The binder covers a mostly helical face of its target, a bacterial GTP-binding protein, here possibly just one domain of it. Glutamates are plentiful on this face, with aromatic and aliphatic side chains lying among them. The binder is a nanobody (VHH), and residues are numbered sequentially along each chain, without an antibody numbering scheme.

Target sequence: MPIENHSLVNELPEYKDQIHELKMNDENFRRLFEEYHFLTHEIENIEKEIVLASTMEEEEFKKRRLHLKDTMFDMLRKAKDSEATA

Starting nanobody sequence: QVQLVETGGGLVQAGGSLRLSCAASGSTFSIYMMGWFRQAPGKEREFVATILWLSDVTYYADSVKGRFTISRDNGKNMVYLQMHSLKPEDTAIYYCAATAKSSGNPYDYEYYWGQGTQVTVSS

Computed backbone of the complex, before any changes:
């Protein structure tokens, strides 16, 4: 089992089922999730000095990652709310 | 594996323009980011511009903002760097770079570099 230390599931464990559902069934969510995972990895590698990057590039990646997290959180919350009204 | 080939470098007068191209081939469906770096003689390689492949979001080094534009071709694995208002300080070897998902570990990424193309800006 791969370890997702900085994965969205680790940050939003109460939405674990919705994350799984949207990853499998929503192309837009899957694209956001893939970019979030990629940026998490890139930020880690920049901080470990494994990857060539400027300080500005790292700051912009962190801002983008936060935007992606916020967008996905809204989608997850709406999905969970829809289950409650169904 | 991804291969990157840069073209479009050359000699240009200060204030001039050039357009660099980078063609990616191979396992290009796994690309997550492409960009440009440059290295002047006696200096470290520095970031110029990048484009996030899934979202088309772009970022630039402060030294080139407003003068350089990174873009990609829809339907092709081509990245361009349009350079305007070139300065002697822009003289460098320009490298195309790509970050792609690893075939051996789906939670890791691999980094690819082109051979570079020389840009020389005369005063």
């Amino acid at each position: 089992m791969p370890i997702e230390n900085h994965s969205l599931v680790n940050e939003l464990p109460e939405y674990k089922d919705q994350i799984h559902e949207l990853k499998m069934n929503d192309e837009n969510f899957r694209r956001l999730f893939e970019e979030y995972h990629f940026l998490t990895h890139e930020i880690e590698n920049i901080e470990k000095e494994i990857v060539l990057a400027s300080t500005m590039e790292e700051e912009e990646f962190k801002k983008r990652r936060l935007h992606l997290k916020d967008t996905m959180f809204d989608m997850l919350r709406k999905a969970k709310d829809s289950e409650a009204t169904a | 594996q991804v291969q990157l080939v840069e073209t479009g470098g050359g000699l240009v007068q200060a204030g001039g323009s050039l357009r660099l191209s980078c063609a990616a081939s191979g396992s290009t469906f796994s690309i997550y980011m492409m960009g440009w770096f440059r290295q002047a003689p006696g200096k470290e390689r520095e970031f110029v511009a990048t484009i996030l492949w899934l979202s088309d979001v772009t970022y630039y080094a402060d030294s080139v903002k407003g003068r350089f534009t990174i873009s990609r071709d829809n339907g092709k694995n081509m990245v361009y760097l349009q350079m305007h208002s070139l300065k002697p300080e822009d003289t460098a070897i320009y490298y195309c770079a790509a970050t792609a998902k690893s075939s051996g570990n789906p939670y890791d990424y691999e980094y690819y570099w082109g051979q570079g193309t020389q840009v020389t800006v005369s005063s």

All structures are computed, and every statement about binding rests on a prediction for the interface, with nothing measured.

In the starting model, the nanobody's CDR1 residues Tyr32 and Met33 lie against target Phe38. CDR2 reaches target Arg31, Glu35, Leu39, Glu60 and Phe61, while CDR3 covers target Phe38, His41, Glu42 and Asn45. Framework residues Phe37, Phe47 and Trp113 add contacts between target Leu52 and Glu57. Mutations always refer to the nanobody, and each design is compared with its parent, the best design up to that point.

Leu54Phe comes out far behind in the prediction. In the parent, this CDR2 leucine rests against target Arg31, Glu34 and Glu35, whereas the mutant cannot be placed reliably on the target. A rigid ring may be too bulky for the space among these long, charged side chains.

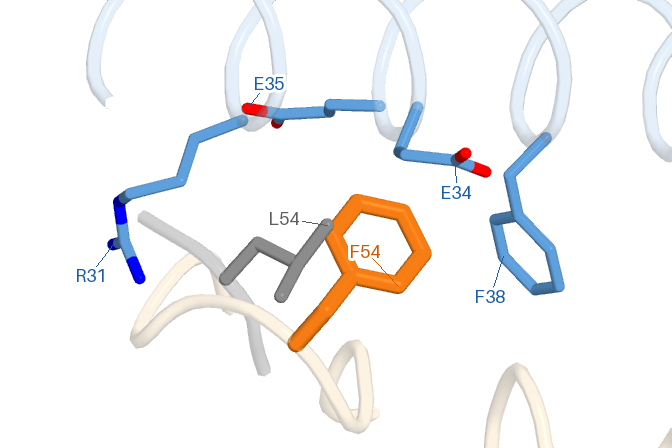
Leu54Phe beside target Arg31, Glu34, Glu35 and Phe38, with the old side chain in gray, the new one in orange and target residues in blue. The close-ups each come from a single predicted structure, whose polar contacts are dashed; the description keeps to bonds found in a majority of the models.

Leu54Ile/Tyr107His comes out ahead in the prediction and becomes the parent. Ile54 keeps the leucine's contacts and adds a backbone hydrogen bond to target Arg31. In CDR3, His107 gives up the tyrosine's contacts with target Pro2 and Glu4, and elsewhere Met33 now reaches target Glu42. Branching near the backbone may settle CDR2, although the effects of the two mutations cannot be separated.

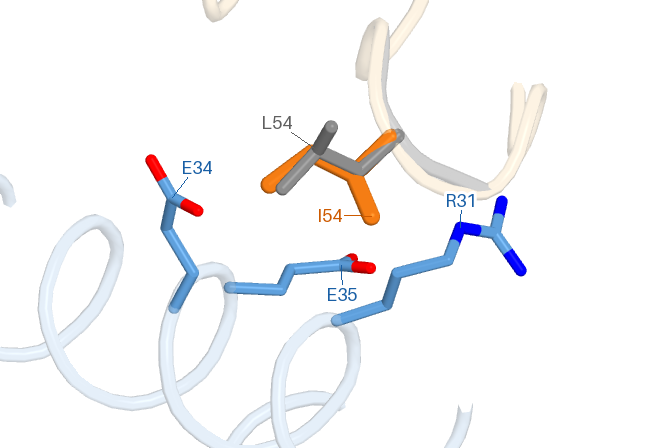
Leu54Ile with target Arg31, Glu34 and Glu35.

Val57Phe/Tyr59Phe/His107Gly is predicted to stabilize the complex, and all three mutations are carried forward. In CDR2, Phe57 lies against target Arg64, which valine only grazed, and Phe59 extends the tyrosine's contacts with target Glu60 and Phe61 to Met56 and Glu57. Gly107 merely brushes target His41, while Ser55 gains a backbone hydrogen bond to target Glu35. Broader coverage of the target helix is a plausible explanation.

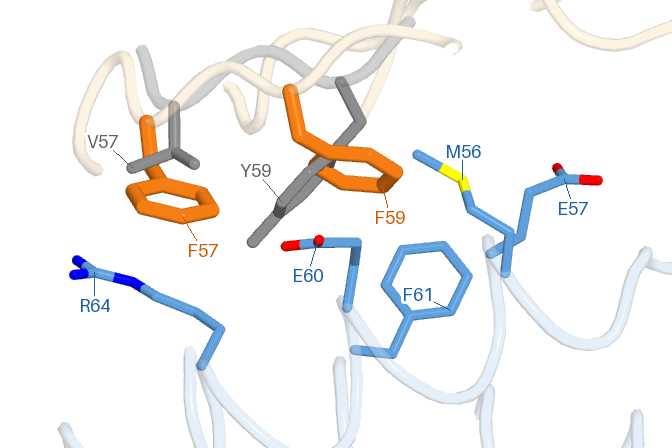
Tyr59Phe and Val57Phe with target Met56, Glu57, Glu60, Phe61 and Arg64.

With Tyr32Val/Phe57Thr/Ser102Asn, the prediction falls far behind the parent, and no dependable arrangement of the complex emerges. Valine cannot reproduce the hydrogen bond from Tyr32 to target Glu34, and threonine offers target Arg64 much less surface than a ring. Ser102 of CDR3 had no stable contact to lose.

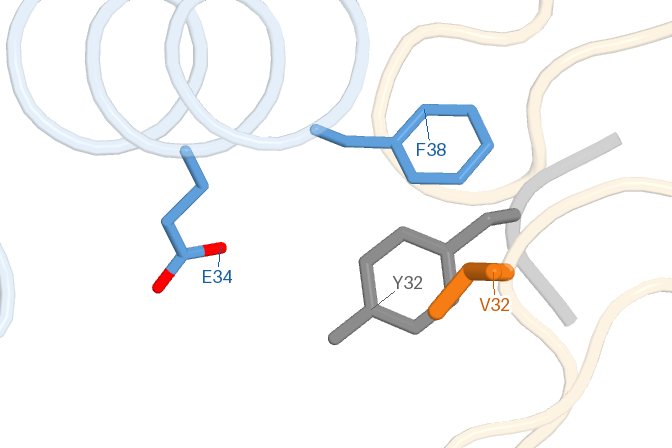
Tyr32Val with target Glu34 and Phe38.

Tyr32Val/Met33Arg/Ile54Gly is predicted to destabilize the complex greatly. The nanobody's position becomes uncertain, so only the old contacts offer clues. Besides removing the tyrosine ring and the Ile54 side chain, the design puts a charge where Met33 meets target Phe38 and Phe61, a setting likely to prefer a nonpolar group.

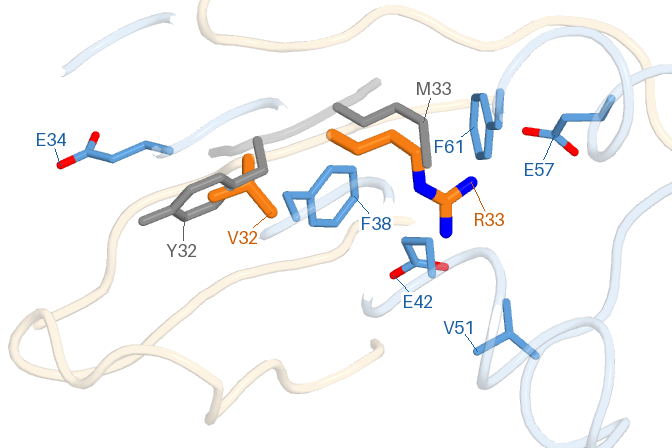
Met33Arg and Tyr32Val with target Glu34, Phe38, Glu42 and Phe61.

Tyr32Arg/Tyr109Trp/Tyr111Phe also ends up far behind in the prediction, without a well-defined complex. Arginine could in principle pair with target Glu34, but the Tyr32 ring against target Phe38 is gone. In CDR3, tryptophan adds bulk beside target Phe38 and His41, and Phe111 lacks the hydroxyl suited to hydrogen bonding with target Glu42 and Asn45.

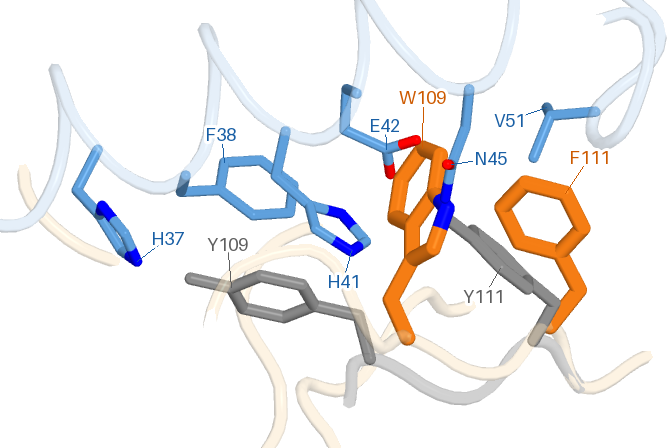
Tyr111Phe and Tyr109Trp, laid onto the parent's pose, with target Phe38, His41, Glu42 and Asn45.

For Phe57Met/Tyr109Arg, the prediction is a large destabilization. The parent's rings lie against target Arg64 and against target Phe38 and His41, respectively. Their flexible replacements may fit these surfaces less well, though the model is too uncertain to show how.

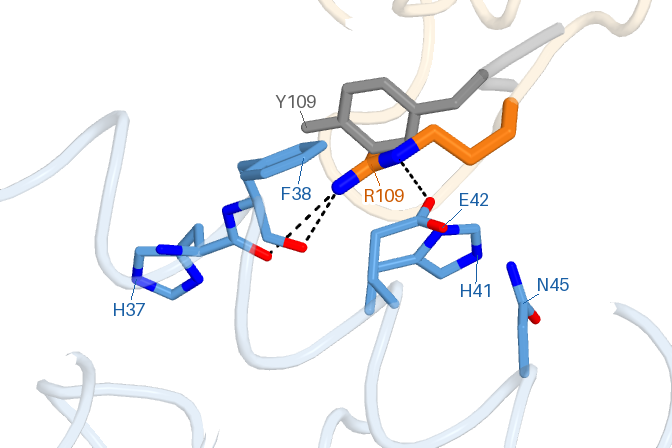
Tyr109Arg with target His37, Phe38, His41, Glu42 and Asn45.

Met33Pro/Tyr109Phe/Tyr111Trp trails the parent by a wide margin in the prediction, with no trustworthy placement. Proline constrains the CDR1 backbone and lacks methionine's reach toward target Phe38, Glu42 and Phe61. Tryptophan is unlikely to reproduce the hydrogen bonds of Tyr111. The milder change at position 109 cannot be judged in this company.

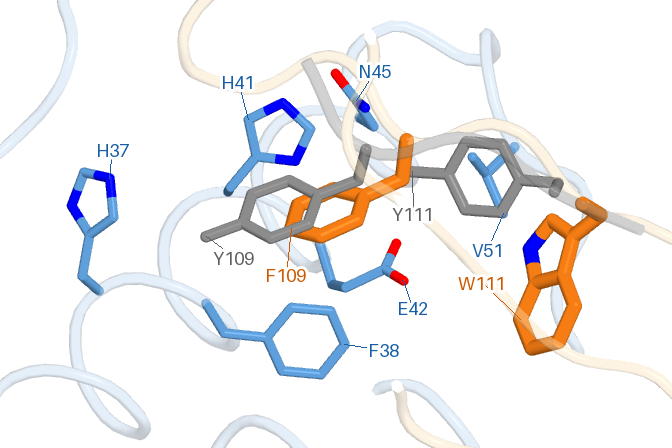
Tyr111Trp and Tyr109Phe, laid onto the parent's pose, with target Phe38, His41, Glu42 and Asn45.

Leu52Phe is predicted to be strongly destabilizing. The CDR2 leucine touches target Glu35 and Leu39, and the ring additionally reaches target Phe38 and Phe61. However, Ile54 no longer rests against target Arg31, and Ser55 loses its backbone hydrogen bond to target Glu35. The larger residue seems to gain its own contacts at the expense of the rest of the loop.

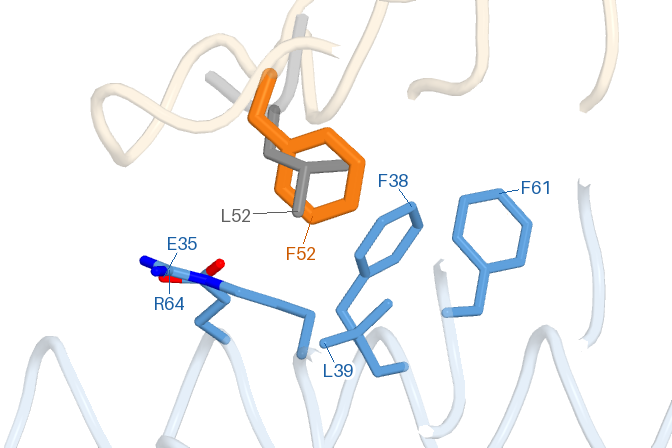
Leu52Phe with target Glu35, Phe38, Leu39 and Phe61.

Leu52Glu/Phe59Ile lands far behind in the prediction. Glu52 leaves target Leu39 and places a negative charge close to target Glu35, where repulsion is likely. Ile59 loses the ring's contact with target Met56. Framework residues Phe37 and Phe47 also lose contacts with target Glu57 and Met56, respectively, and new contacts from Phe57 to target Glu60 and Phe61 evidently do not compensate.

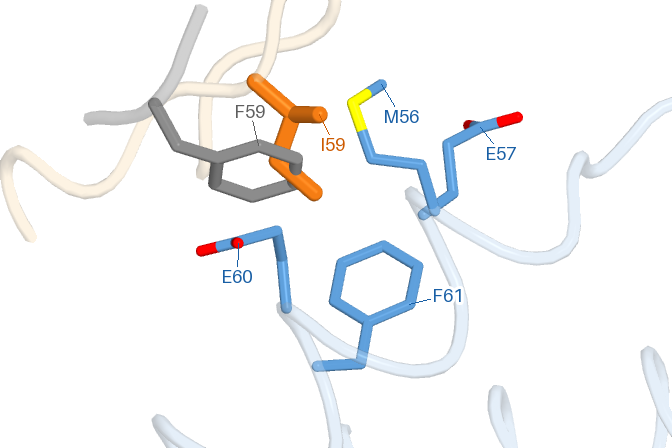
Phe59Ile with target Met56, Glu57, Glu60 and Phe61.

Phe29Ser/Tyr32Val/Ile54Leu is predicted to destabilize the complex considerably. Position 29 in CDR1 has no lasting target contact before or after. Val32 still touches target Phe38 but loses Glu34, hydrogen bond included, and Leu54 only skims target Arg31, Glu34 and Glu35. Because leucine sat well here in the starting design, the loosening probably involves the other mutations too.

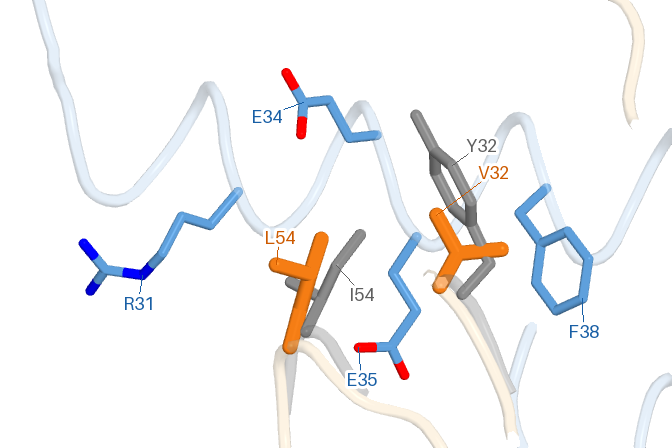
Ile54Leu and Tyr32Val with target Arg31, Glu34, Glu35 and Phe38.

Thr99Ser/Tyr109Arg comes out far behind in the prediction. In CDR3, Ser99 loses the threonine's contact with target Phe38, while Arg109 keeps Phe38 and trades target His41 for a salt bridge with Glu42. The nanobody shifts, separating Tyr32 from target Glu34 and loosening Ile54 from target Arg31. The new charge pair apparently cannot make up for these losses.

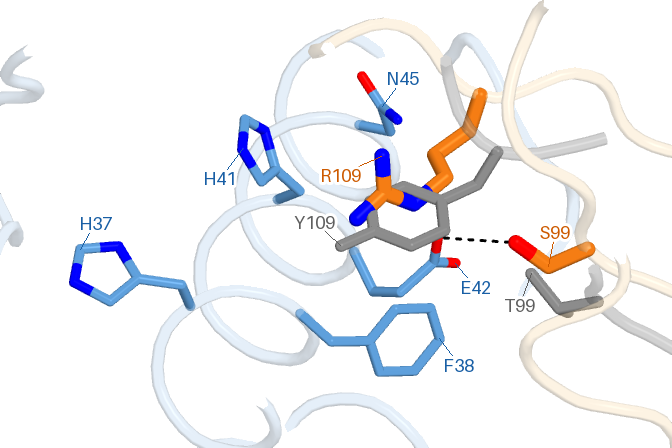
Tyr109Arg and Thr99Ser with target Phe38, His41, Glu42 and Asn45.

A large predicted destabilization follows Tyr32Asn/Ile54Arg/Thr99Asn, and the binding geometry is left unresolved. Tyr32 and Thr99 both border target Phe38, which asparagines would cover poorly. Arg54 might be drawn to target Glu34 and Glu35, but it could equally be repelled by target Arg31.

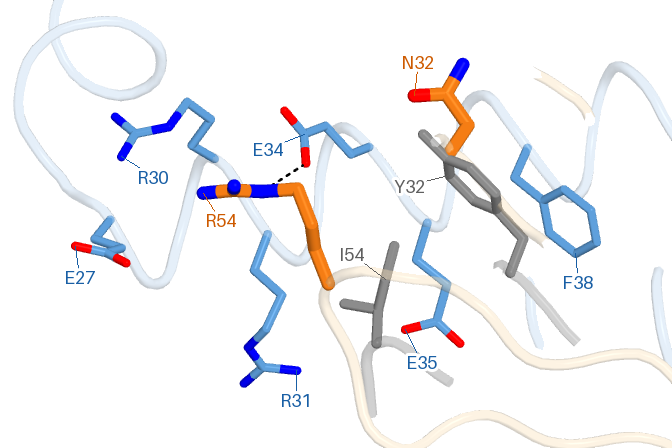
Ile54Arg and Tyr32Asn with target Arg31, Glu34, Glu35 and Phe38.

Phe57Ile/Tyr111His comes out behind in the prediction, by a more moderate margin. Ile57 still touches target Arg64, and His111 keeps the hydrogen bond to target Glu42 and the contact with Val51. The hydrogen bond to target Asn45 disappears, as do those from the Ser55 backbone to target Glu35 and from Ser55 to target Arg64. These polar losses may account for the decline.

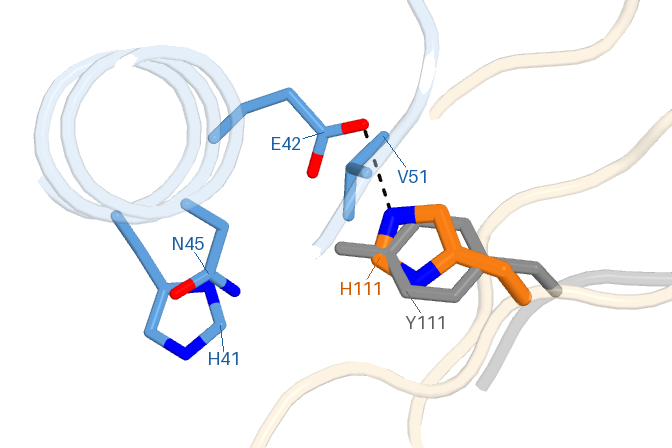
Tyr111His with target His41, Glu42, Asn45 and Val51.

Tyr109Leu is predicted to stabilize the complex and becomes the new parent. Leucine retains the tyrosine's contacts with target Phe38 and His41 and adds Glu42. As the only mutation, it shows that the model does not need an aromatic ring here. A compact, branched side chain probably fits more closely against the helix.

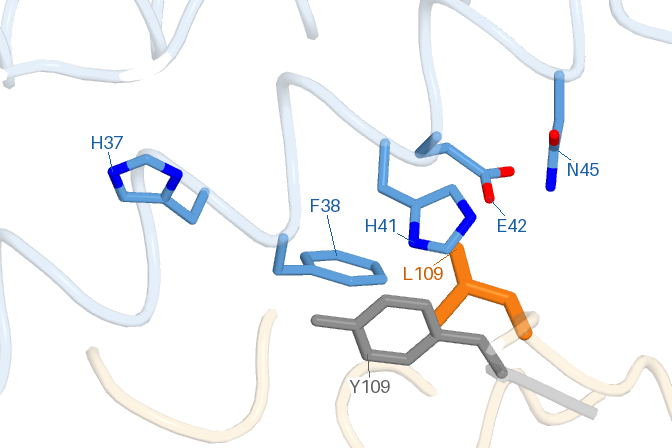
Tyr109Leu with target His37, Phe38, His41, Glu42 and Asn45.

Met33Val/Ile54Arg/Tyr111Arg falls far behind this parent in the prediction and yields no reliable model of the complex. Valine may be too short to span target Phe38, Glu42 and Phe61 as methionine does. The arginines complement the acidic surface in charge, but they replace the close fit of Ile54 and the hydrogen bonds of Tyr111.

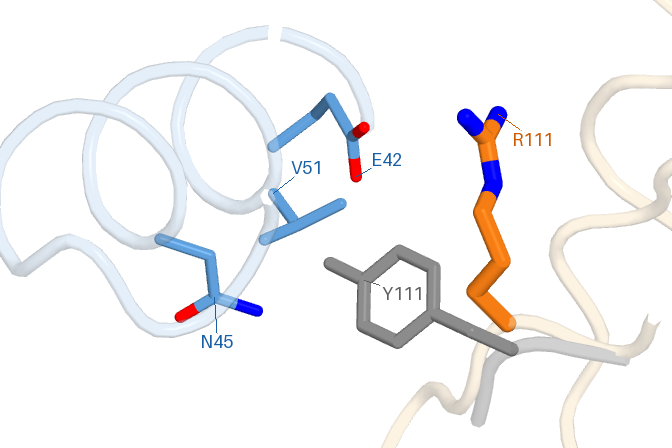
Tyr111Arg, laid onto the parent's pose, with target Glu42, Asn45 and Val51.

Ser55Gln alone is enough for a large predicted destabilization, leaving the nanobody's placement in doubt. The CDR2 serine hydrogen bonds to target Glu35 through both backbone and side chain, and also to target Arg64. Glutamine is polar too, but it is probably too long to preserve this compact arrangement.

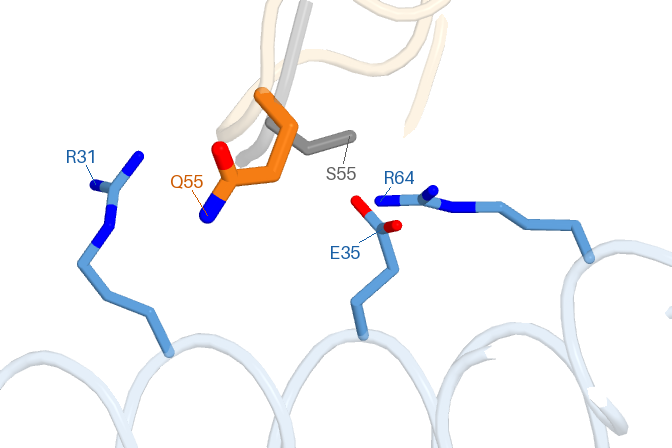
Ser55Gln, laid onto the parent's pose, with target Arg31, Glu35 and Arg64.

Tyr32Ile/Lys101Asn/Gly107Tyr finishes far behind in the prediction, again without a settled position on the target. Lys101 and Gly107 in CDR3 only brush target His41, so their contacts explain little, and the starting design accommodated tyrosine at 107. The loss of the Tyr32 ring and its hydrogen bond to target Glu34 is the likelier cause.

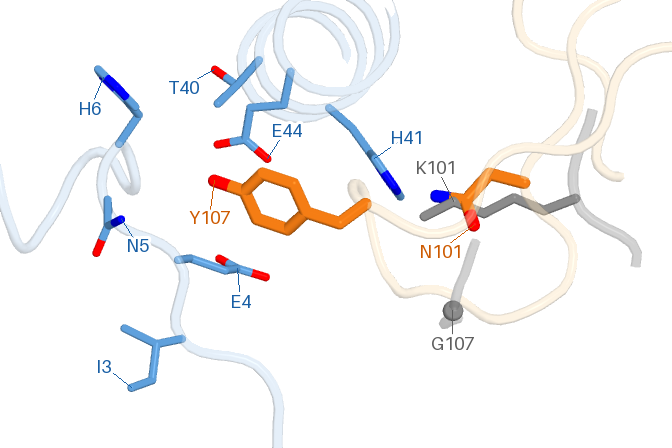
Gly107Tyr and Lys101Asn, laid onto the parent's pose, with target Glu4, His6, Thr40, His41 and Glu44.

Leu52Ile/Ser55Ile is predicted to destabilize the complex severely, and no convincing docked arrangement remains. Ile55 has no hydroxyl to offer target Glu35 and Arg64, while Ile52 changes the shape presented to target Glu35 and Leu39. Given the glutamine result, losing the serine could be sufficient.

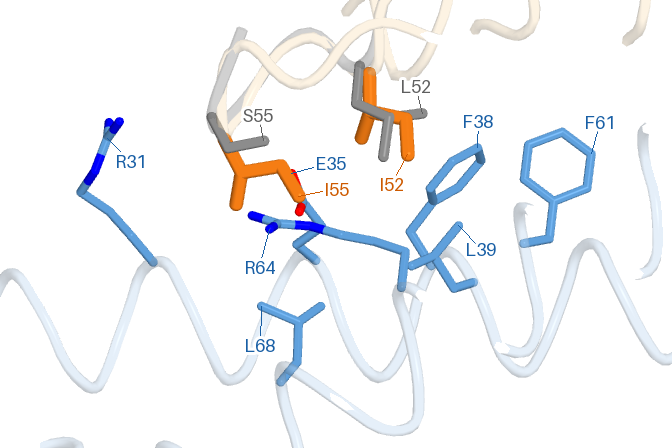
Leu52Ile and Ser55Ile, laid onto the parent's pose, with target Glu35, Leu39, Phe61 and Arg64.

The best design overall carries Leu54Ile/Val57Phe/Tyr59Phe/Tyr107Gly/Tyr109Leu. It comes out far ahead of the starting nanobody in the prediction, and its interface is modelled with confidence.

Final nanobody sequence: QVQLVETGGGLVQAGGSLRLSCAASGSTFSIYMMGWFRQAPGKEREFVATILWISDFTFYADSVKGRFTISRDNGKNMVYLQMHSLKPEDTAIYYCAATAKSSGNPGDLEYYWGQGTQVTVSS

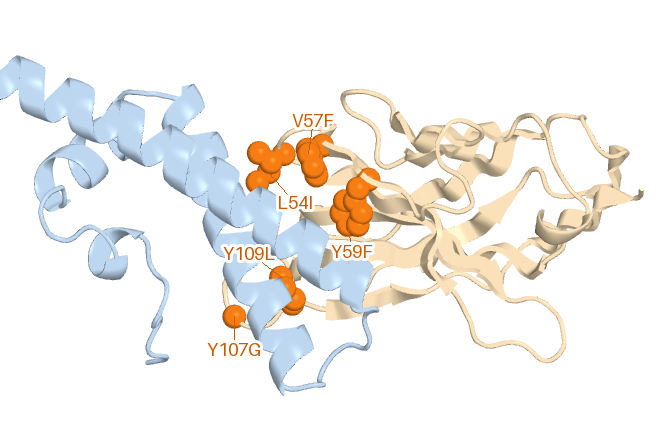
The final complex, with the target in pale blue, the nanobody in pale orange and the side chains that differ from the start as orange spheres.

The predictions favor a binder that surrounds target Phe38 with uncharged side chains, here Tyr32, Met33, Thr99 and Leu109, and anchors them with hydrogen bonds to the neighboring polar residues. Tyr32 serves target Glu34, the small Ser55 bridges target Glu35 and Arg64, and Tyr111 engages target Glu42 and Asn45. Medium-sized aliphatic residues suit nanobody positions 52, 54 and 109. Phenylalanines at 57 and 59, supported by framework Phe37 and Phe47, cover the target from Met56 to Arg64, while position 107 needs no firm contact.

The predictions most clearly disfavor phenylalanine at 52 or 54 and the longer glutamine at 55, each tested alone. Evidence from combined mutations also argues against replacing Tyr32, Met33 or Tyr111, placing an acid beside target Glu35, or adding arginines simply because the surface is acidic. On this face, the computed gains go with close-fitting nonpolar side chains that leave the hydrogen bonds of Tyr32, Ser55 and Tyr111 intact.